Designing a nanobody against a Psychrobacillus ComGF family competence protein

The site on this ComGF family competence protein from Psychrobacillus posed a problem of mixed chemistry. Its helices and a neighbouring strand offered leucine, valine, proline and aromatic side chains, but glutamates and glutamines lay among them. A binder had to cover nonpolar surface without stranding polar groups away from water. All structures and outcomes here were predicted by computation, and none was measured.

Target sequence: MVLIMWSLYTTEKKVTDPQEVEWGLFIQYVEAYLNNVDSIMVQKSQPGIRFIKEGEEFDVEYASNVIRKQKNRLGNEPLLLNVQALKVSMEGQNITFFVTFFNGQQKEHTMYVTYSK

Starting nanobody: QVQLVESGGGLVQAGGSLRLSCAASGYTSSIFAMGWFRQAPGKEREGVAAMRDAFGLTLYADSVKGRFTISRDKGKNTVYLQMDSLKPEDTATYYCAALASDPSGYWGYQWGQGTQVTVSS

Backbone model:
């Protein structure tokens, strides 16, 4: 799925900006984690998501000019850099990230969440 | 602060192979991602391949999937582009790019000077 998304993106528009490549890597990373989650929510106290996967808690959230991942509320793995703002919304199984970078560019992507059974 | 030096370009017949290298040198606090872009005369620069960290994700342009492979040395800030089954349309200047921290702690894109790849029919 991630390779298909990269292909569709590059087929529709040639990637001329390394920030587009960074965005693609970020999306690929997050989507790989959103398969077979136990539960997921949009965070209320800060922009991001919290999900449980295989009994472990993960956060993907805005913090200090980046989008970062935490596992069991520990760590600070940066996933996307130079982020000015993040908005997250969820409708059904679709989660949409809206990101504004410090250079003023805005990017949006909707990811599909699948649940474990 | 980071200098990127490409090598491995050259002239090759269609169907042949080349391996490009990009070494990061100079002061380096961290490199978040590295990749390759290419530009032929009169055309827009396009992304070719990218990867994030050791064991990280990789991305490829459709035009090179199955023919090009990006990889990285363990313990070194060097990325490679193995280019197989080369076609005349792969002729371009190939640029290494890195998303790296600067001395002030901000992340920015760094570029190499480029290496020429020419594929003859």

Residues are numbered sequentially along each chain, not by an antibody scheme. A script chose the edits, and each trial was compared with the parent sequence, the best design up to that point.

Trial 1. Leu57Thr in CDR2 came with Tyr109Thr in CDR3. Leu57 had rested against the target's Gln28 and Tyr29, while Tyr109 had touched Pro18 and hydrogen-bonded to Glu22 and the Gln19 backbone. The predicted effect was a probable impairment. No reliable bound structure emerged. Threonine is too short to replace tyrosine's ring and distant hydroxyl, but either edit could have been responsible.

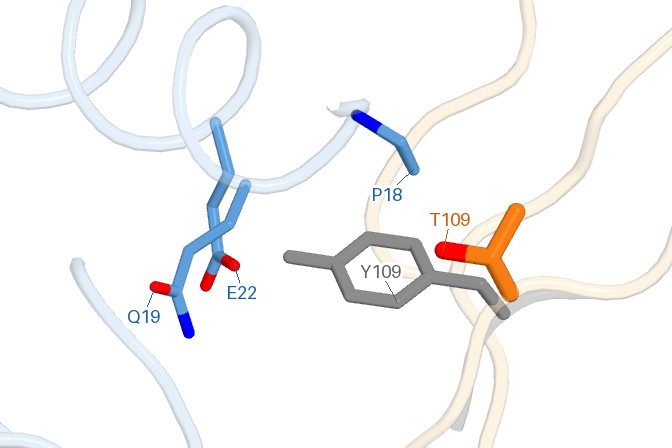
Tyr109Thr is overlaid on the parent's pose near target Pro18, Gln19 and Glu22, with the old side chain gray, the new one orange and target residues blue. Here and below, any dashes link polar atoms that lie close in one sampled model; the text follows the consensus of the predictions, so the two can differ.

Trial 2. Leu57Ser and Leu59His changed two CDR2 leucines, the first lying against the target's Gln28 and Tyr29, the second against Trp6, Gly24 and Leu25. Predicted binding went down, and the variant could not be placed with confidence. Both edits made nonpolar contacts more polar, a plausible cost that could not be divided between them.

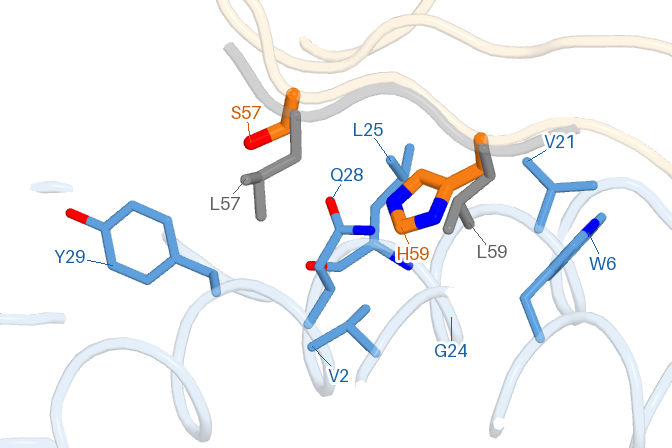
Leu57Ser and Leu59His are overlaid on the parent's pose near target Trp6, Gly24, Leu25, Gln28 and Tyr29.

Trial 3. Leu57Pro replaced the CDR2 leucine beside the target's Gln28 and Tyr29. Taken alone, this variant was predicted to bind more tightly than the parent sequence, and it was carried forward. Proline kept both contacts and added Leu25. Its compact ring may have fitted the helix while restraining the loop's backbone.

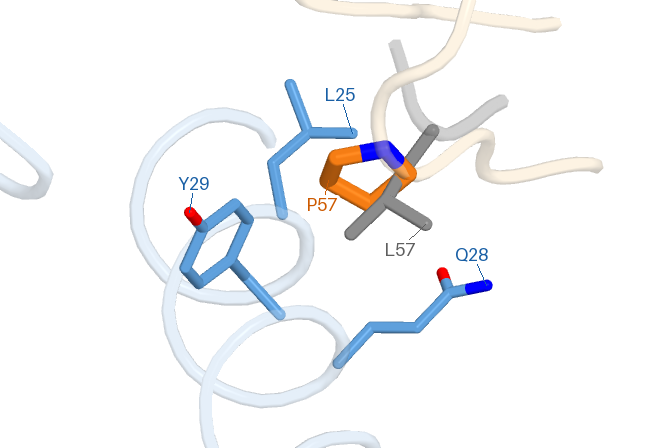
Leu57Pro is shown with target Leu25, Gln28 and Tyr29.

Trial 4. Arg52Asn changed the CDR2 residue that formed a salt bridge with the target's Glu77. The variant was modelled as a far worse binder than the parent sequence, and its position on the target was uncertain. Short, neutral asparagine presumably lacked both the reach and the charge to pair with the glutamate.

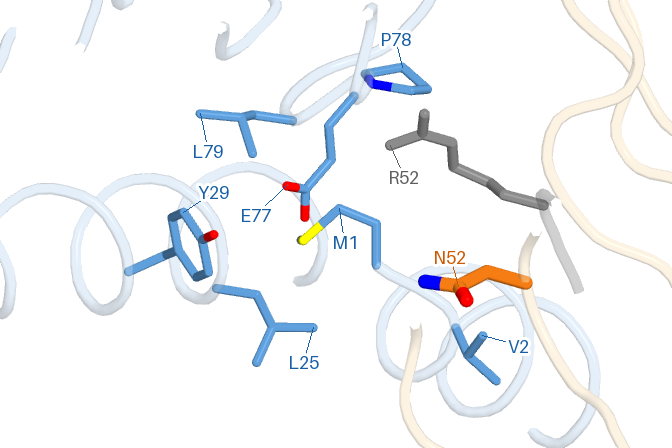
Arg52Asn is shown with target residues including Tyr29, Glu77, Pro78 and Leu79.

Trial 5. Pro57Gly removed the ring that lay against the target's Leu25, Gln28 and Tyr29. The edit greatly weakened the predicted interaction, leaving no dependable pose. Glycine offers no side chain for packing and frees the backbone, and either change could have mattered.

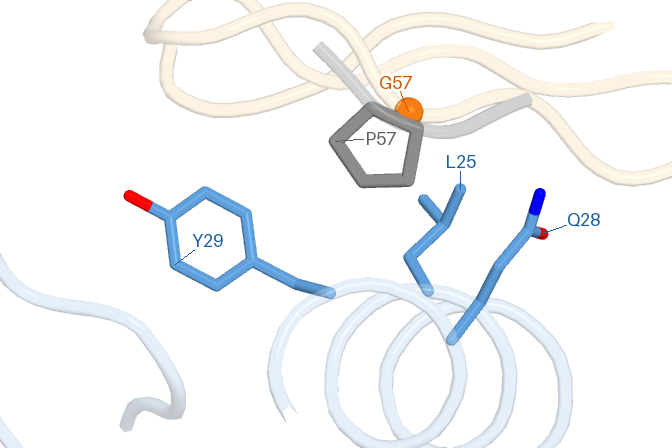
Pro57Gly is overlaid on the parent's pose near target Leu25, Gln28 and Tyr29.

Trial 6. Leu59Thr altered a CDR2 side chain that now touched the target's Val21, Gly24 and Leu25. Following the edit, the complex showed severely impaired binding in the prediction, with no trustworthy arrangement of the chains. Because glycine leaves a helix surface open, leucine probably filled space over Gly24 that the shorter, more polar threonine could not.

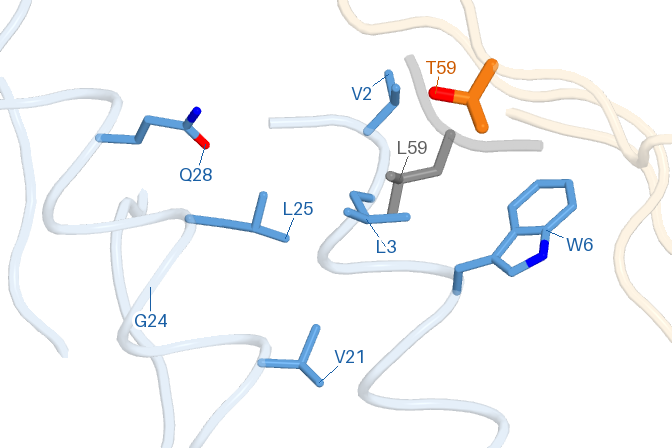
Leu59Thr is shown with target residues including Trp6, Val21, Gly24 and Leu25.

Trial 7. Phe32Met exchanged the CDR1 ring lying on the target's Pro78, Leu79 and Leu81 for a flexible chain. A large impairment was predicted, and the variant found no convincing pose. Methionine is also nonpolar, which suggested that this strand needed a particular shape as well as hydrophobicity.

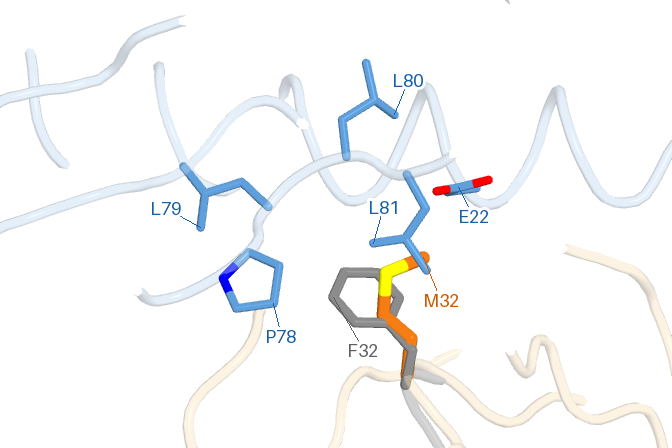
Phe32Met is overlaid on the parent's pose near target Glu22 and Pro78 through Leu81.

Trial 8. Phe32Ser was paired with Leu59Gln. Phe32 had covered the target's Pro78, Leu79 and Leu81, and Leu59 had covered Val21, Gly24 and Leu25. Computed binding went down sharply, and the binding mode was unresolved. Two nonpolar patches would have received polar partners at once, though neither edit was tested alone.

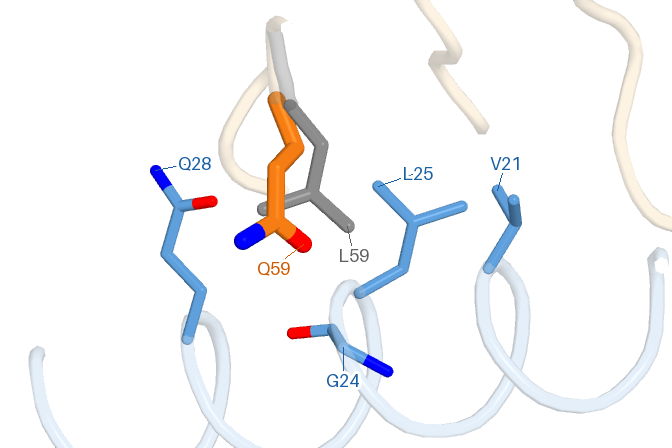
Leu59Gln is overlaid on the parent's pose near target Val21, Gly24, Leu25 and Gln28.

Trial 9. Phe32Tyr added a hydroxyl to the ring against the target's Pro78, Leu79 and Leu81. This variant was expected to bind much less tightly than the parent sequence, and it gave no credible complex. Aromaticity was evidently not enough. The hydroxyl may have been crowded, or buried without a hydrogen-bond partner.

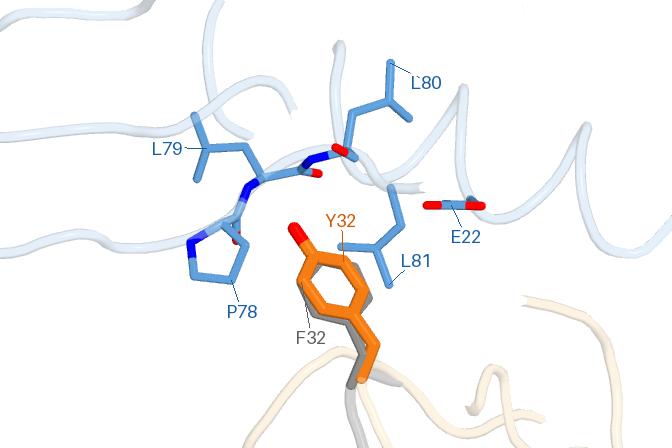
Phe32Tyr is overlaid on the parent's pose near target Glu22 and Pro78 through Leu81.

Trial 10. Phe55Arg changed a CDR2 residue with no consistent target contact. The variant was predicted to be a better binder and became the parent sequence. Arginine made no steady contact either, so the contacts did not explain the gain. Replacing an unused hydrophobic ring, or adding positive charge in the vicinity of the target's Glu77, might have helped.

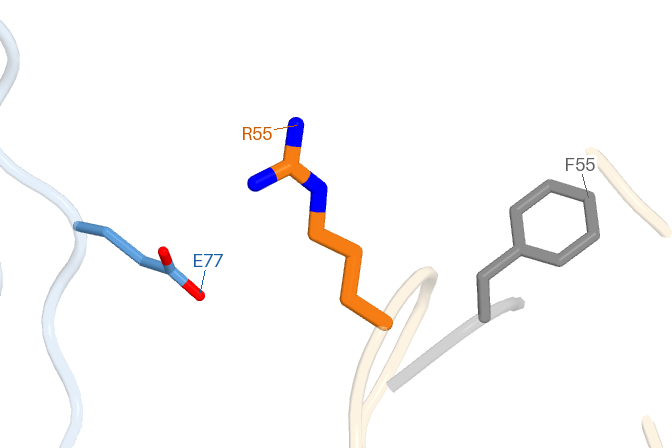
Phe55Arg is shown with target Glu77.

Trial 11. Arg52Asn was tried on the new parent sequence, where Arg52 touched the target's Tyr29, paired with Glu77 and hydrogen-bonded to the Pro78 backbone. The edit again weakened the modelled interaction greatly, and no pose was well supported. The arginine now at binder position 55 apparently could not compensate.

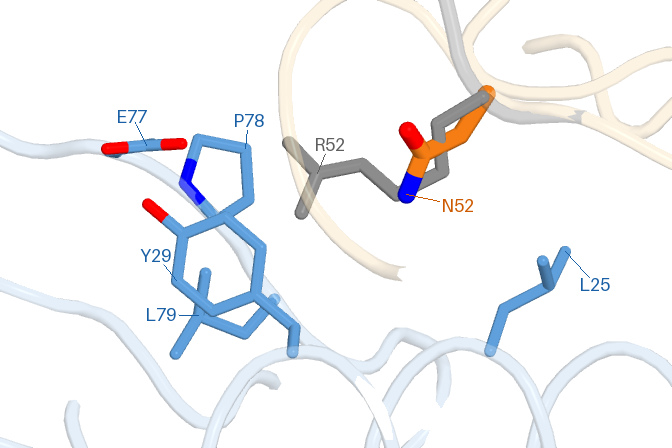
Arg52Asn is overlaid on the parent's pose near target Leu25, Tyr29, Glu77, Pro78 and Leu79.

Trial 12. Ala33Phe and Met34Trp changed adjacent CDR1 residues. Ala33 had only grazed the target's Leu25, and Met34 had made no lasting contact. The complex showed greatly improved predicted binding, and both edits were kept. Phe33 spread across the target's Pro18, Val21, Glu22 and Leu25, while Trp34 stayed out of the interface. The binder's Phe32 also gained Leu80 and its Phe37 gained Thr16, although Pro57 lost Leu25. The new ring probably filled vacant space over the helix, but an indirect contribution from Trp34 could not be excluded.

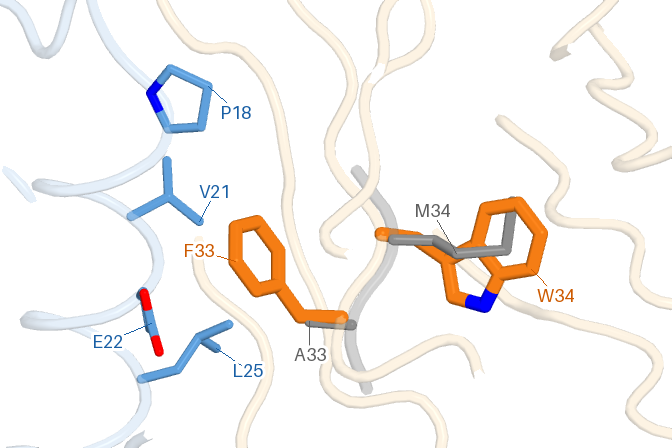
Ala33Phe and Met34Trp are shown with target Pro18, Val21, Glu22 and Leu25.

Trial 13. Phe33His came with Arg55Ser. Phe33 had lain on the target's Pro18, Val21, Glu22 and Leu25, whereas Arg55 had merely brushed Tyr29 and Glu77. The prediction was a large impairment. His33 retained only Glu22 and Leu25, and Ser55 had no stable contact. The binder's Tyr109 gained a hydrogen bond to the Pro18 backbone, but Phe32 lost Leu80 and Phe37 lost Thr16. The smaller, more polar ring likely covered the helix less well, though losing the arginine may also have counted.

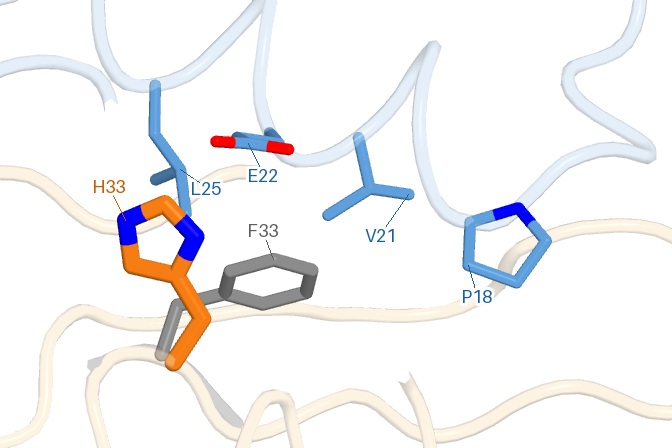
Phe33His is shown with target Pro18, Val21, Glu22 and Leu25.

Trial 14. Pro57Leu restored the original residue where proline touched the target's Gln28 and Tyr29. Predicted binding went down steeply, and proline stayed. Leucine met Leu25 and Tyr29 but not Gln28, and the binder's Arg52 lost both Tyr29 and its salt bridge with Glu77. Arg55 took over that bridge while approaching the like charge of the target's Lys69. This rearrangement suggested that proline helped hold CDR2 in a shape that positioned Arg52.

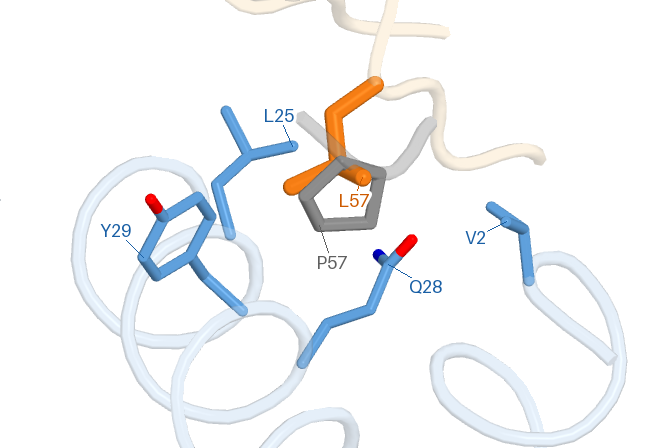
Pro57Leu is shown with target Val2, Leu25, Gln28 and Tyr29.

Trial 15. Ala54Ser added a hydroxyl at a CDR2 position with no regular target contact. This variant was expected to bind about as tightly as the parent sequence, which was retained. Serine also stayed clear of the target, so the small change probably had little to act on.

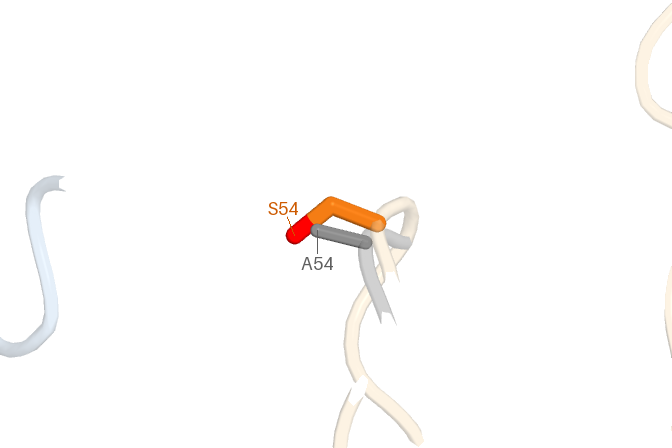
Ala54Ser is shown with no target residue close enough to be drawn.

Trial 16. Phe32Ile replaced the ring that now spanned the target's Pro78, Leu79, Leu80 and Leu81. The variant was computed to be a far worse binder than the parent sequence. Isoleucine reached only Leu81. The binder's Arg52 picked up Leu79, but Phe33 lost Pro18, Phe37 lost Thr16, and Trp107 lost its backbone hydrogen bond to Asn82. A short, branched side chain apparently could not cover the strand as the flat ring had, and the disturbance spread.

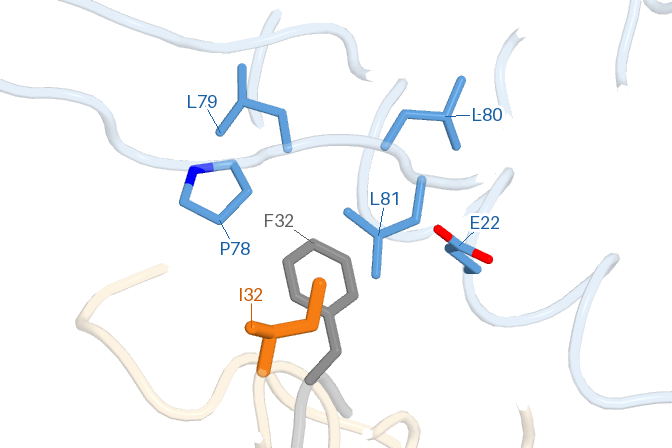
Phe32Ile is shown with target Glu22 and Pro78 through Leu81.

The best design overall came from trial 12 and carried Ala33Phe, Met34Trp, Phe55Arg and Leu57Pro. It was predicted to bind far better than the starting nanobody, with moderate confidence in the modelled interface.

Final nanobody: QVQLVESGGGLVQAGGSLRLSCAASGYTSSIFFWGWFRQAPGKEREGVAAMRDARGPTLYADSVKGRFTISRDKGKNTVYLQMDSLKPEDTATYYCAALASDPSGYWGYQWGQGTQVTVSS

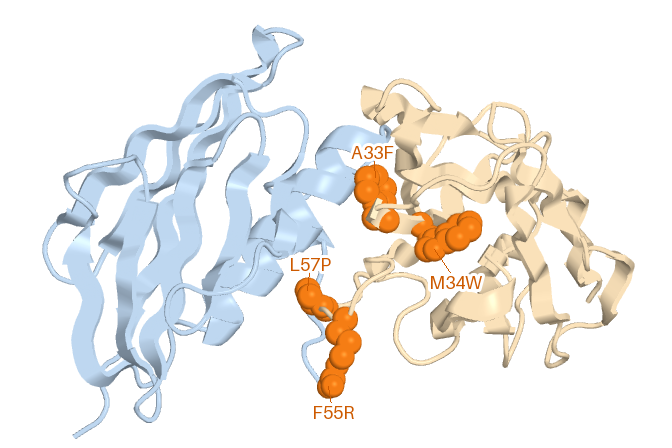
The final complex is shown with the target pale blue, the binder pale orange and the side chains that differ from the start as orange spheres.

The predictions favored closely fitting nonpolar side chains supported by a salt bridge. Binder position 32 wanted phenylalanine over the target's Pro78 to Leu81, with methionine, tyrosine and isoleucine all faring far worse. Position 59 favored leucine over Gly24 and Leu25, and position 57 favored proline beside Gln28 and Tyr29. Position 52 favored a long, positive arginine reaching Glu77. Phenylalanine at 33 covered the helix from Pro18 to Leu25, although its predicted benefit was seen only together with Trp34. Arginine was preferred to phenylalanine at 55 for uncertain reasons, and 54 tolerated serine.

The rest of the modelled interface was largely untested. The binder's Leu99, Trp107, Tyr109 and Trp111 contacted the target's Pro18, Gln19, Glu22, Leu81 and Asn82, while framework residues Phe37 and Glu44 to Gly47 lay along Lys14 to Val21. At the positions tested, the predictions argued against shrinking the nonpolar contacts or making them polar, loosening CDR2 at 57, shortening and neutralizing Arg52, and treating similar side chains as interchangeable at 32.